A minibinder for an archaeal PRC-barrel protein

The target is a PRC-barrel domain-containing protein from unclassified Candidatus Bathyarchaeota, of which the sequence here may be one domain.

Target sequence: MLAGNLYDKIVYSKDMVELGKVKNFEINPDGMKVTHFILKLENDAAKQLLGKRPRLRQAKVRVKTENIENIKDAIILGQSVEELKGTIDKL

Starting minibinder, 68 residues: MEVEALVVLPEEVLVLARENDGTYLLYRLPNPGDGRIYLPEKDSVEISEEEARRAKEILKREKEALAQ

A model of the two together, with the target as the first chain:
Amino acid sequence: MLAGNLYDKIVYSKDMVELGKVKNFEINPDGMKVTHFILKLENDAAKQLLGKRPRLRQAKVRVKTENIENIKDAIILGQSVEELKGTIDKL
Amino acid sequence: MEVEALVVLPEEVLVLARENDGTYLLYRLPNPGDGRIYLPEKDSVEISEEEARRAKEILKREKEALAQ
């Protein structure tokens, strides 16, 4: 992949809602594997996914890397906003 | 991103990773003690492929030394 590094890359749901940007990666040290990335949510996406809007800091969620369907100029996840409600974890 | 090598020390975690574009990153992170390890961009240093080869060997040796 030639699109550069993933930090601050914009992330969209499968139904093309702008969710936020990649801030971090979580690894499993036993398996030496990146298992999740940390997504810093836009306020509108946080309302849709978590049911409330953060006031002072943006919400962050853990997204399994297996959810990534495509990486180019942006990351596209394999789930719609509705589906993501059931699979993401608030950080 | 792929993890190429890592070692967990009492006060820090050292991680060698390779980005999707082939760039090597060396992380030096505080050891949180709870087993969850995050790779923030600010704690990374880009290194050359040759430096990555040496770092991989050093980290492997340190991990083996700890595993007595």

The site centres on the target's strand from Asn24 to Ile27, which pairs with the binder's fourth strand. Nearby, the target offers nonpolar surface at Pro29, Met32 and Val34, and a more polar stretch from Gly4 to Asp8.

Nothing here is measured: structures and binding outcomes alike are computed. Each variant is made from the best design so far, called the current lead.

1. Q: What does Met1Phe + Asp21Gln + Leu39Gln do to binding? A: It greatly weakens predicted binding. In the starting design, Met1 touches target Phe25 and Val34, Asp21 touches target Gly4, and Leu39 rests against target Phe25 and Ile27. Polar glutamine may suit that last, greasy spot poorly, but the variant cannot be placed reliably and no mutation is isolated.

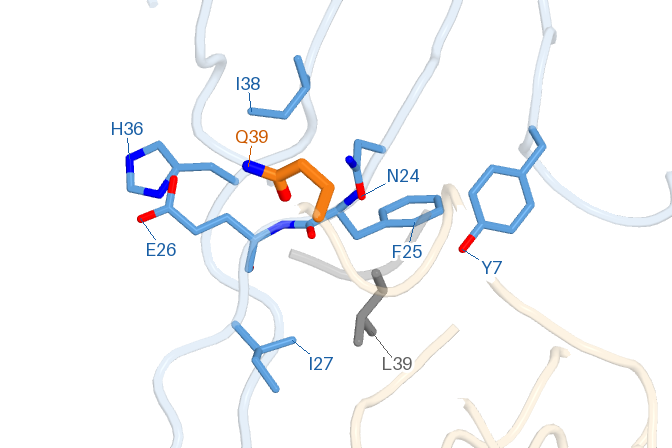
Leu39Gln overlaid on the earlier pose, with the old side chain gray, the new one orange, and target residues including Phe25 and Ile27 blue. These views use one predicted model apiece and draw its polar contacts as dashes; the text goes by what most predictions agree on, which may be fewer bonds.

2. Q: Would Val3Thr be preferred over the current lead? A: No, the lead is predicted to bind better. Val3, in the binder's first strand, leans on target Met32. Threonine is similar in shape but trades a methyl for a hydroxyl, suggesting that this contact prefers nonpolar surface. The variant's pose is uncertain.

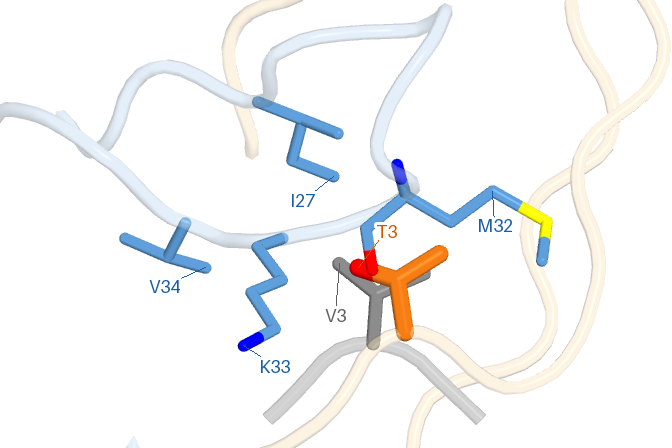
Val3Thr with target Met32, Lys33 and Val34.

3. Q: Does Leu39Val retain less affinity than the current lead? A: No, its predicted affinity is about the same, and Leu39 stays. Valine keeps the backbone pairing with target Phe25 and touches target Ile27, but loses the Phe25 packing and a hydrogen bond to target Asn24. Contacts elsewhere come and go, perhaps balancing out.

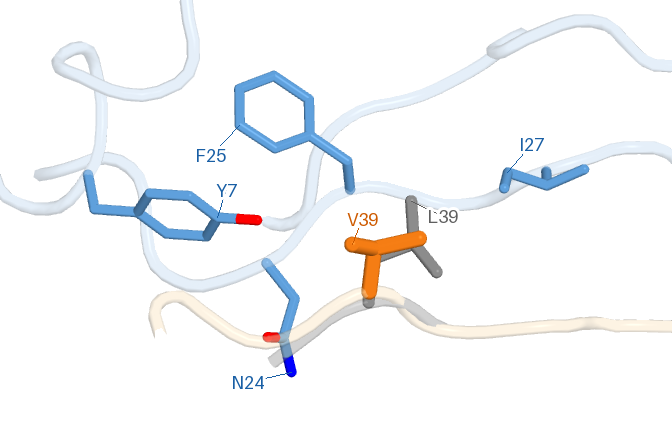
Leu39Val with target Tyr7, Asn24, Phe25 and Ile27.

4. Q: How does Glu41Arg bind compared with the current lead? A: It is predicted to bind more tightly and becomes the lead. The glutamate, in a binder loop, lies against target Tyr7 with its negative charge near target Asp8. Arginine keeps the Tyr7 contact and replaces that repulsion with a salt bridge, the likely source of the gain.

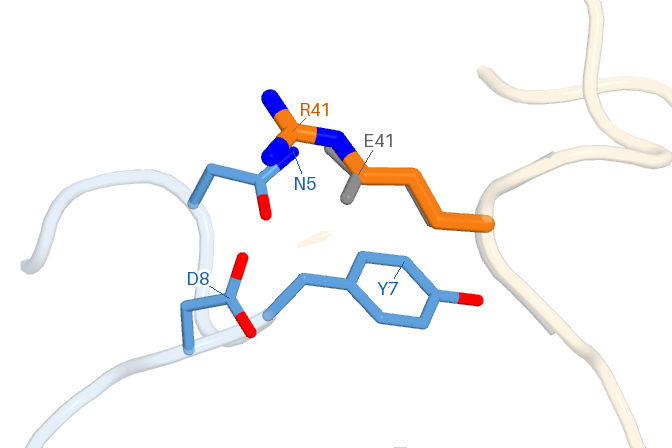
Glu41Arg with target Asn5, Tyr7 and Asp8.

5. Q: After Val3Gly + Leu39Phe + Arg41Lys, does binding go down? A: Yes, predicted binding falls sharply, leaving no dependable pose. Glycine removes the side chain that meets target Met32 and Lys33, and phenylalanine may crowd target Phe25 and Ile27. Lysine keeps the positive charge that suits target Asp8, though with shorter reach.

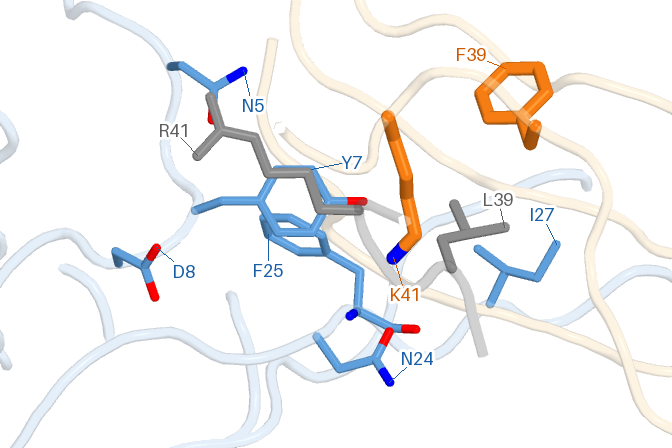
Leu39Phe + Arg41Lys overlaid on the earlier pose, with target Asp8, Phe25 and Ile27.

6. Q: Is Glu19Leu + Tyr38Leu + Lys63His a better binder than the current lead? A: No, it is predicted to be poorer. In the lead, Glu19 touches target Asn5 and Leu6, Tyr38 covers target Glu26 and Ile38, and the helix residue Lys63 grazes target Met32. Leucine at 19 may suit the target's polar loop less well, but the new contacts are uncertain.

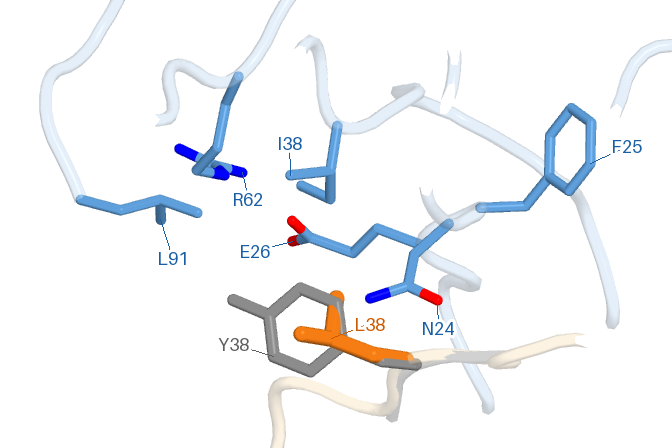
Tyr38Leu with target Asn24, Glu26 and Ile38.

7. Q: What does Met1Tyr + Tyr38Asn + Arg41Gln do to binding? A: Computed binding becomes much weaker, with no trustworthy pose. Neutral glutamine cannot form the salt bridge to target Asp8, and asparagine offers target Glu26 and Ile38 less surface. A rigid tyrosine may also fit target Phe25 and Val34 less readily than methionine.

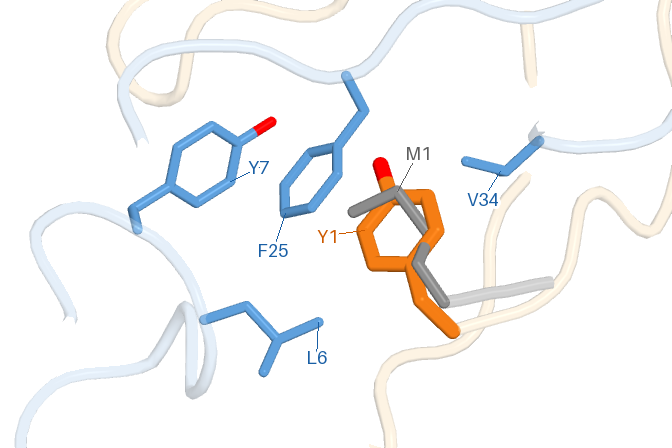
Met1Tyr with target Leu6, Phe25 and Val34.

8. Q: Would Val3Leu + Ile37Pro + Arg41Glu be preferred over the current lead? A: No, the lead is expected to bind far better. Binder Ile37 pairs its backbone with target Ile27, and proline, lacking an amide hydrogen, tends to disrupt such strands. Glutamate also restores the charge that opposes target Asp8. Both are plausible causes, though without a settled pose the effect of leucine beside target Met32 is unknown.

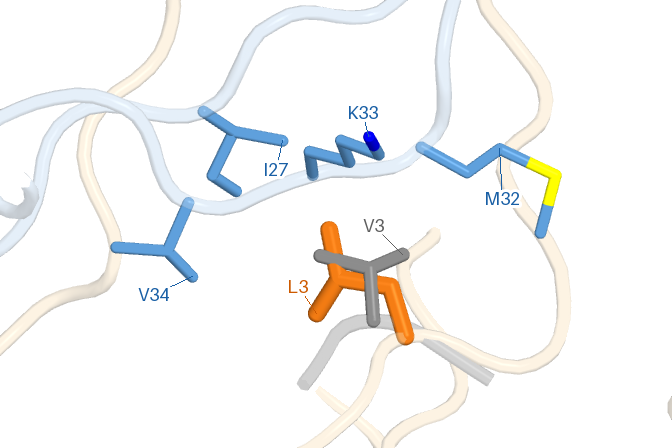
Val3Leu with target Ile27, Met32 and Lys33.

9. Q: Does Tyr38Asn + Leu39Asn + Lys63Trp retain less affinity than the current lead? A: Yes, far less by prediction. The lead's Tyr38 and Leu39 together cover target Phe25, Glu26, Ile27 and Ile38. Asparagine is small, polar and a poor strand former, so packing and pairing may both suffer. The model cannot say where tryptophan sits relative to target Met32.

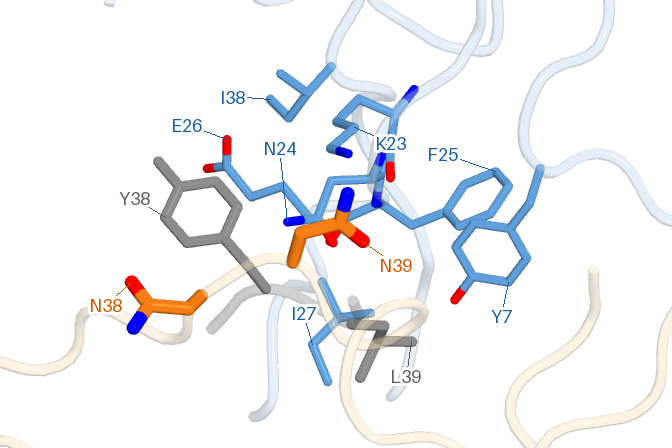
Tyr38Asn + Leu39Asn overlaid on the earlier pose, with target Phe25, Glu26 and Ile27.

10. Q: How does Met1Trp + Tyr27Phe + Pro40Met bind compared with the current lead? A: It is modelled as binding far more weakly, in no clear orientation. Phenylalanine lacks the hydroxyl with which binder Tyr27 bonds to target Tyr7, and tryptophan may be too bulky beside target Phe25 and Val34. Replacing proline next to target Asn24 adds an effect that cannot be separated.

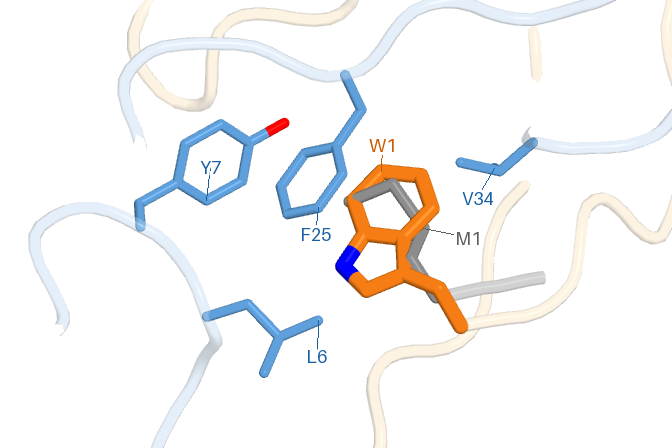
Met1Trp with target Tyr7, Phe25 and Val34.

11. Q: After Leu6Ser + Val15Ile + Glu19Lys, does binding go down? A: Yes, predicted binding drops steeply. Binder Leu6 nestles against target Pro29 and Met32, nonpolar contacts that serine probably cannot replace. The other mutations add bulk near target Ile27 and reverse a charge beside target Asn5 and Leu6. With the pose unresolved, any could contribute.

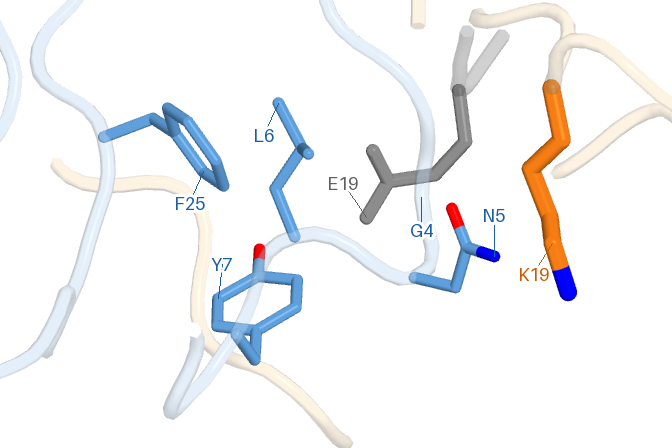
Glu19Lys with target Gly4, Asn5 and Leu6.

12. Q: Is Arg36Asp a better binder than the current lead? A: No, it is predicted to be far poorer. Arg36, in a binder loop, lies near the likewise positive target Arg62, so reversing its charge looks attractive on paper. Yet no reliable pose emerges, and the contacts do not explain the loss.

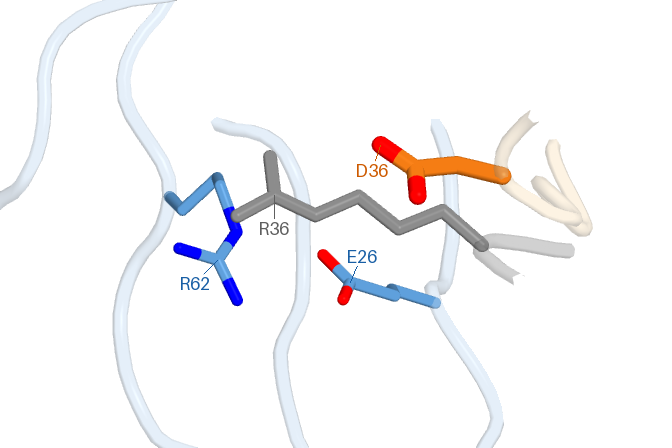
Arg36Asp overlaid on the earlier pose, with target Glu26 and Arg62.

13. Q: What does Arg36Gln + Ile37Arg + Leu39Phe do to binding? A: It weakens predicted binding severely. Glutamine removes the like charge near target Arg62, but arginine brings a charge to the nonpolar target Ile27 and Pro29, and phenylalanine adds bulk beside target Phe25. A poorer fit along the paired strand is plausible, although the variant's placement is doubtful.

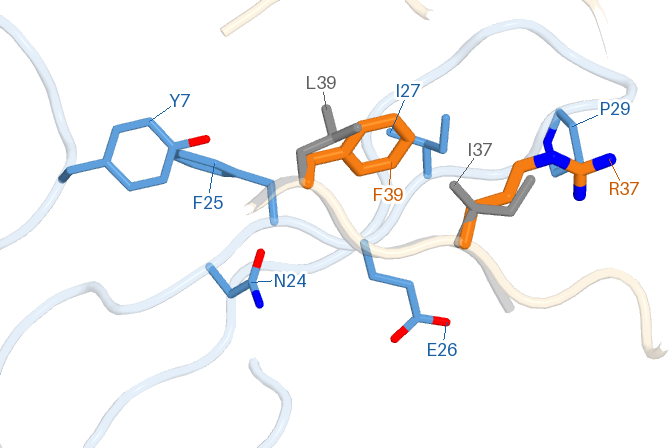
Ile37Arg + Leu39Phe overlaid on the earlier pose, with target Phe25, Ile27 and Pro29.

14. Q: Would Glu4Leu + Ile37Tyr + Pro40Arg be preferred over the current lead? A: Yes, it is predicted to bind better, and all three mutations carry forward. Tyr37 keeps the backbone pairing with target Ile27 and lies against target Ile27 and Pro29, perhaps covering them more broadly. Arg40 still meets target Asn24, and Leu4 only skims target Met32. Binder Val15 loses touch with target Ile27, and binder Leu39 loses its bond to target Asn24, so the contacts give no clear reason for the gain.

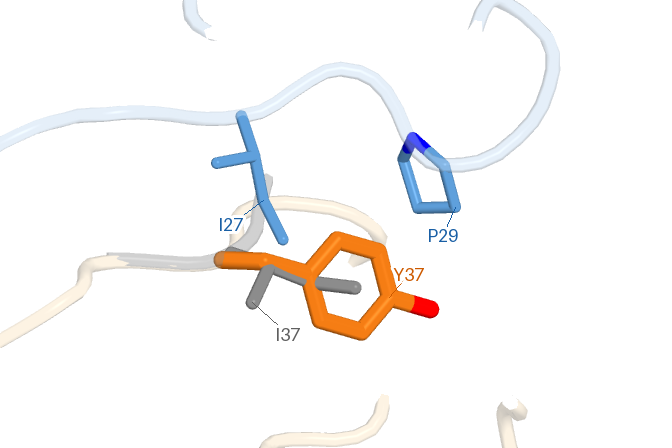
Ile37Tyr with target Ile27 and Pro29.

15. Q: Does Glu19Gln + Arg41Met + Lys63Leu retain less affinity than the current lead? A: Yes, its computed affinity is much lower. Met41 still touches target Tyr7 but loses arginine's salt bridge to target Asp8 and its hydrogen bonds to the target backbone at Gly4 and Tyr7. Gln19 loses the bond to target Asn5's backbone, and Leu63 makes no lasting contact. The missing polar links probably account for the decline.

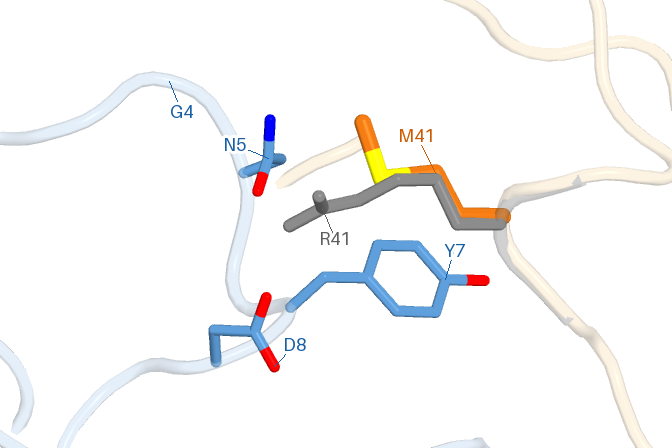
Arg41Met with target Gly4, Tyr7 and Asp8.

16. Q: How does Asp21Asn bind compared with the current lead? A: It is predicted to bind more tightly and takes over as lead. This binder loop residue goes from hydrogen bonding with target Asn5 to simply resting against it, which does not explain the gain. Possibly a neutral amide is easier to withdraw from water than a carboxylate.

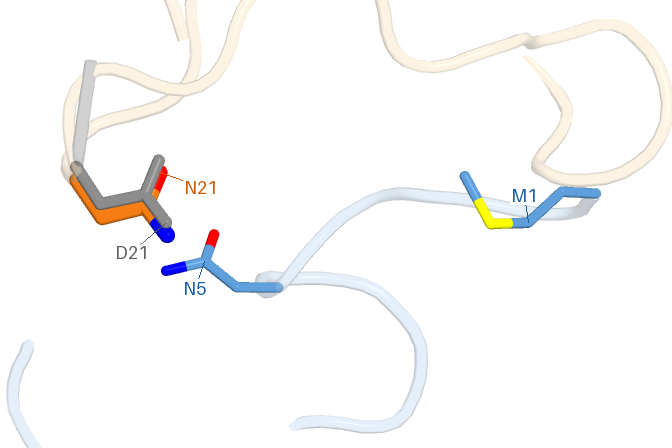
Asp21Asn with target Met1 and Asn5.

17. Q: After Leu6Tyr + Tyr37Ile + Leu39Phe, does binding go down? A: Yes, modelled binding falls a long way, and the pose becomes uncertain. Isoleucine at 37 serves in earlier leads, so suspicion falls on the new rings, which may crowd target Pro29 and Met32 at binder position 6, and target Phe25 and Ile27 at 39.

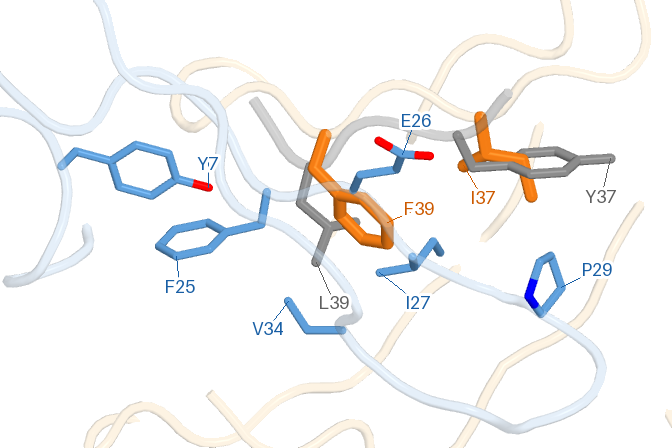
Tyr37Ile + Leu39Phe overlaid on the earlier pose, with target Phe25, Ile27 and Pro29.

18. Q: Is Leu29Phe + Tyr38Ile + Lys63Arg a better binder than the current lead? A: Yes, it is predicted to be better and becomes the lead. Where lysine only brushes target Met32, Arg63 settles against it and hydrogen bonds to the target backbone at Pro29 and Asp30. Binder Ile38, a good strand former, keeps target Glu26 and trades target Ile38 for Asn24. Binder position 29 has no steady target contact before or after. Arginine is a plausible contributor, but is not tested alone.

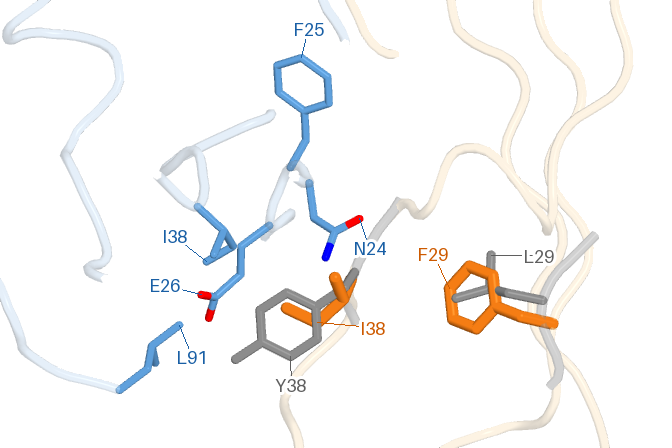
Leu29Phe + Tyr38Ile with target Asn24, Glu26 and Ile38.

19. Q: What does Met1Asn do to binding? A: It weakens predicted binding, so Met1 stays. Methionine lies against target Phe25 and Val34, which the shorter, polar asparagine hardly reaches. Binder Glu19 also loses its hydrogen bond to target Leu6's backbone. Lost nonpolar contact is the likeliest cause.

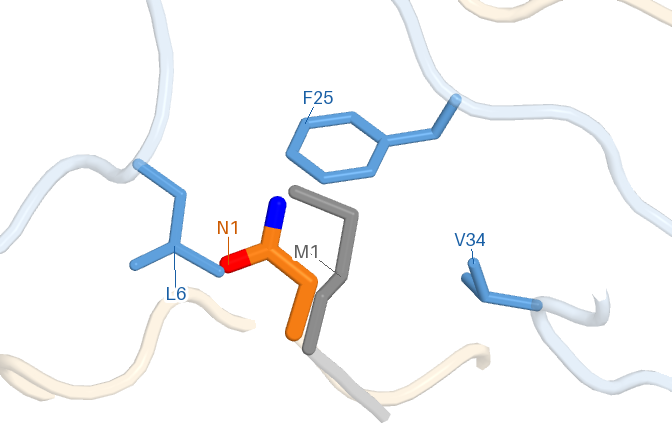
Met1Asn with target Leu6, Phe25 and Val34.

The best design overall is variant 18, carrying Glu4Leu + Asp21Asn + Leu29Phe + Ile37Tyr + Tyr38Ile + Pro40Arg + Glu41Arg + Lys63Arg. It is predicted to bind far better than the start, with a confidently modelled interface.

Final sequence: MEVLALVVLPEEVLVLARENNGTYLLYRFPNPGDGRYILRRKDSVEISEEEARRAKEILKREREALAQ

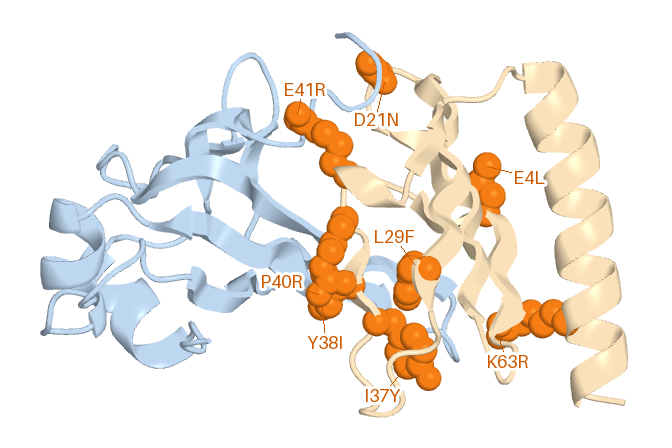
The final complex, with the target pale blue, the binder pale orange, and side chains that differ from the start as orange spheres.

The predictions favor a binder whose positions 37 and 39 pair with the target backbone at Ile27 and Phe25 while covering the nonpolar surface there. Tyrosine or isoleucine serves at 37, and leucine or valine at 39. Binder Met1, Val3 and Leu6 extend that cover over target Phe25, Pro29, Met32 and Val34.

Around this core, the predictions favor arginine at 41 opposite target Asp8 and neutral asparagine at 21 beside target Asn5, each supported by a single mutation. The best design also hydrogen bonds to the target's loops through Glu19, Tyr27 and Arg63, though their separate worth is untested.

The predictions argue against polar replacements at binder positions 1 and 3, and against acidic ones at 36 and 41. Less certainly, because the evidence comes from combined mutations, they disfavor aromatic rings at 1, 6 and 39, proline or arginine at 37, and polar amides at 38 and 39.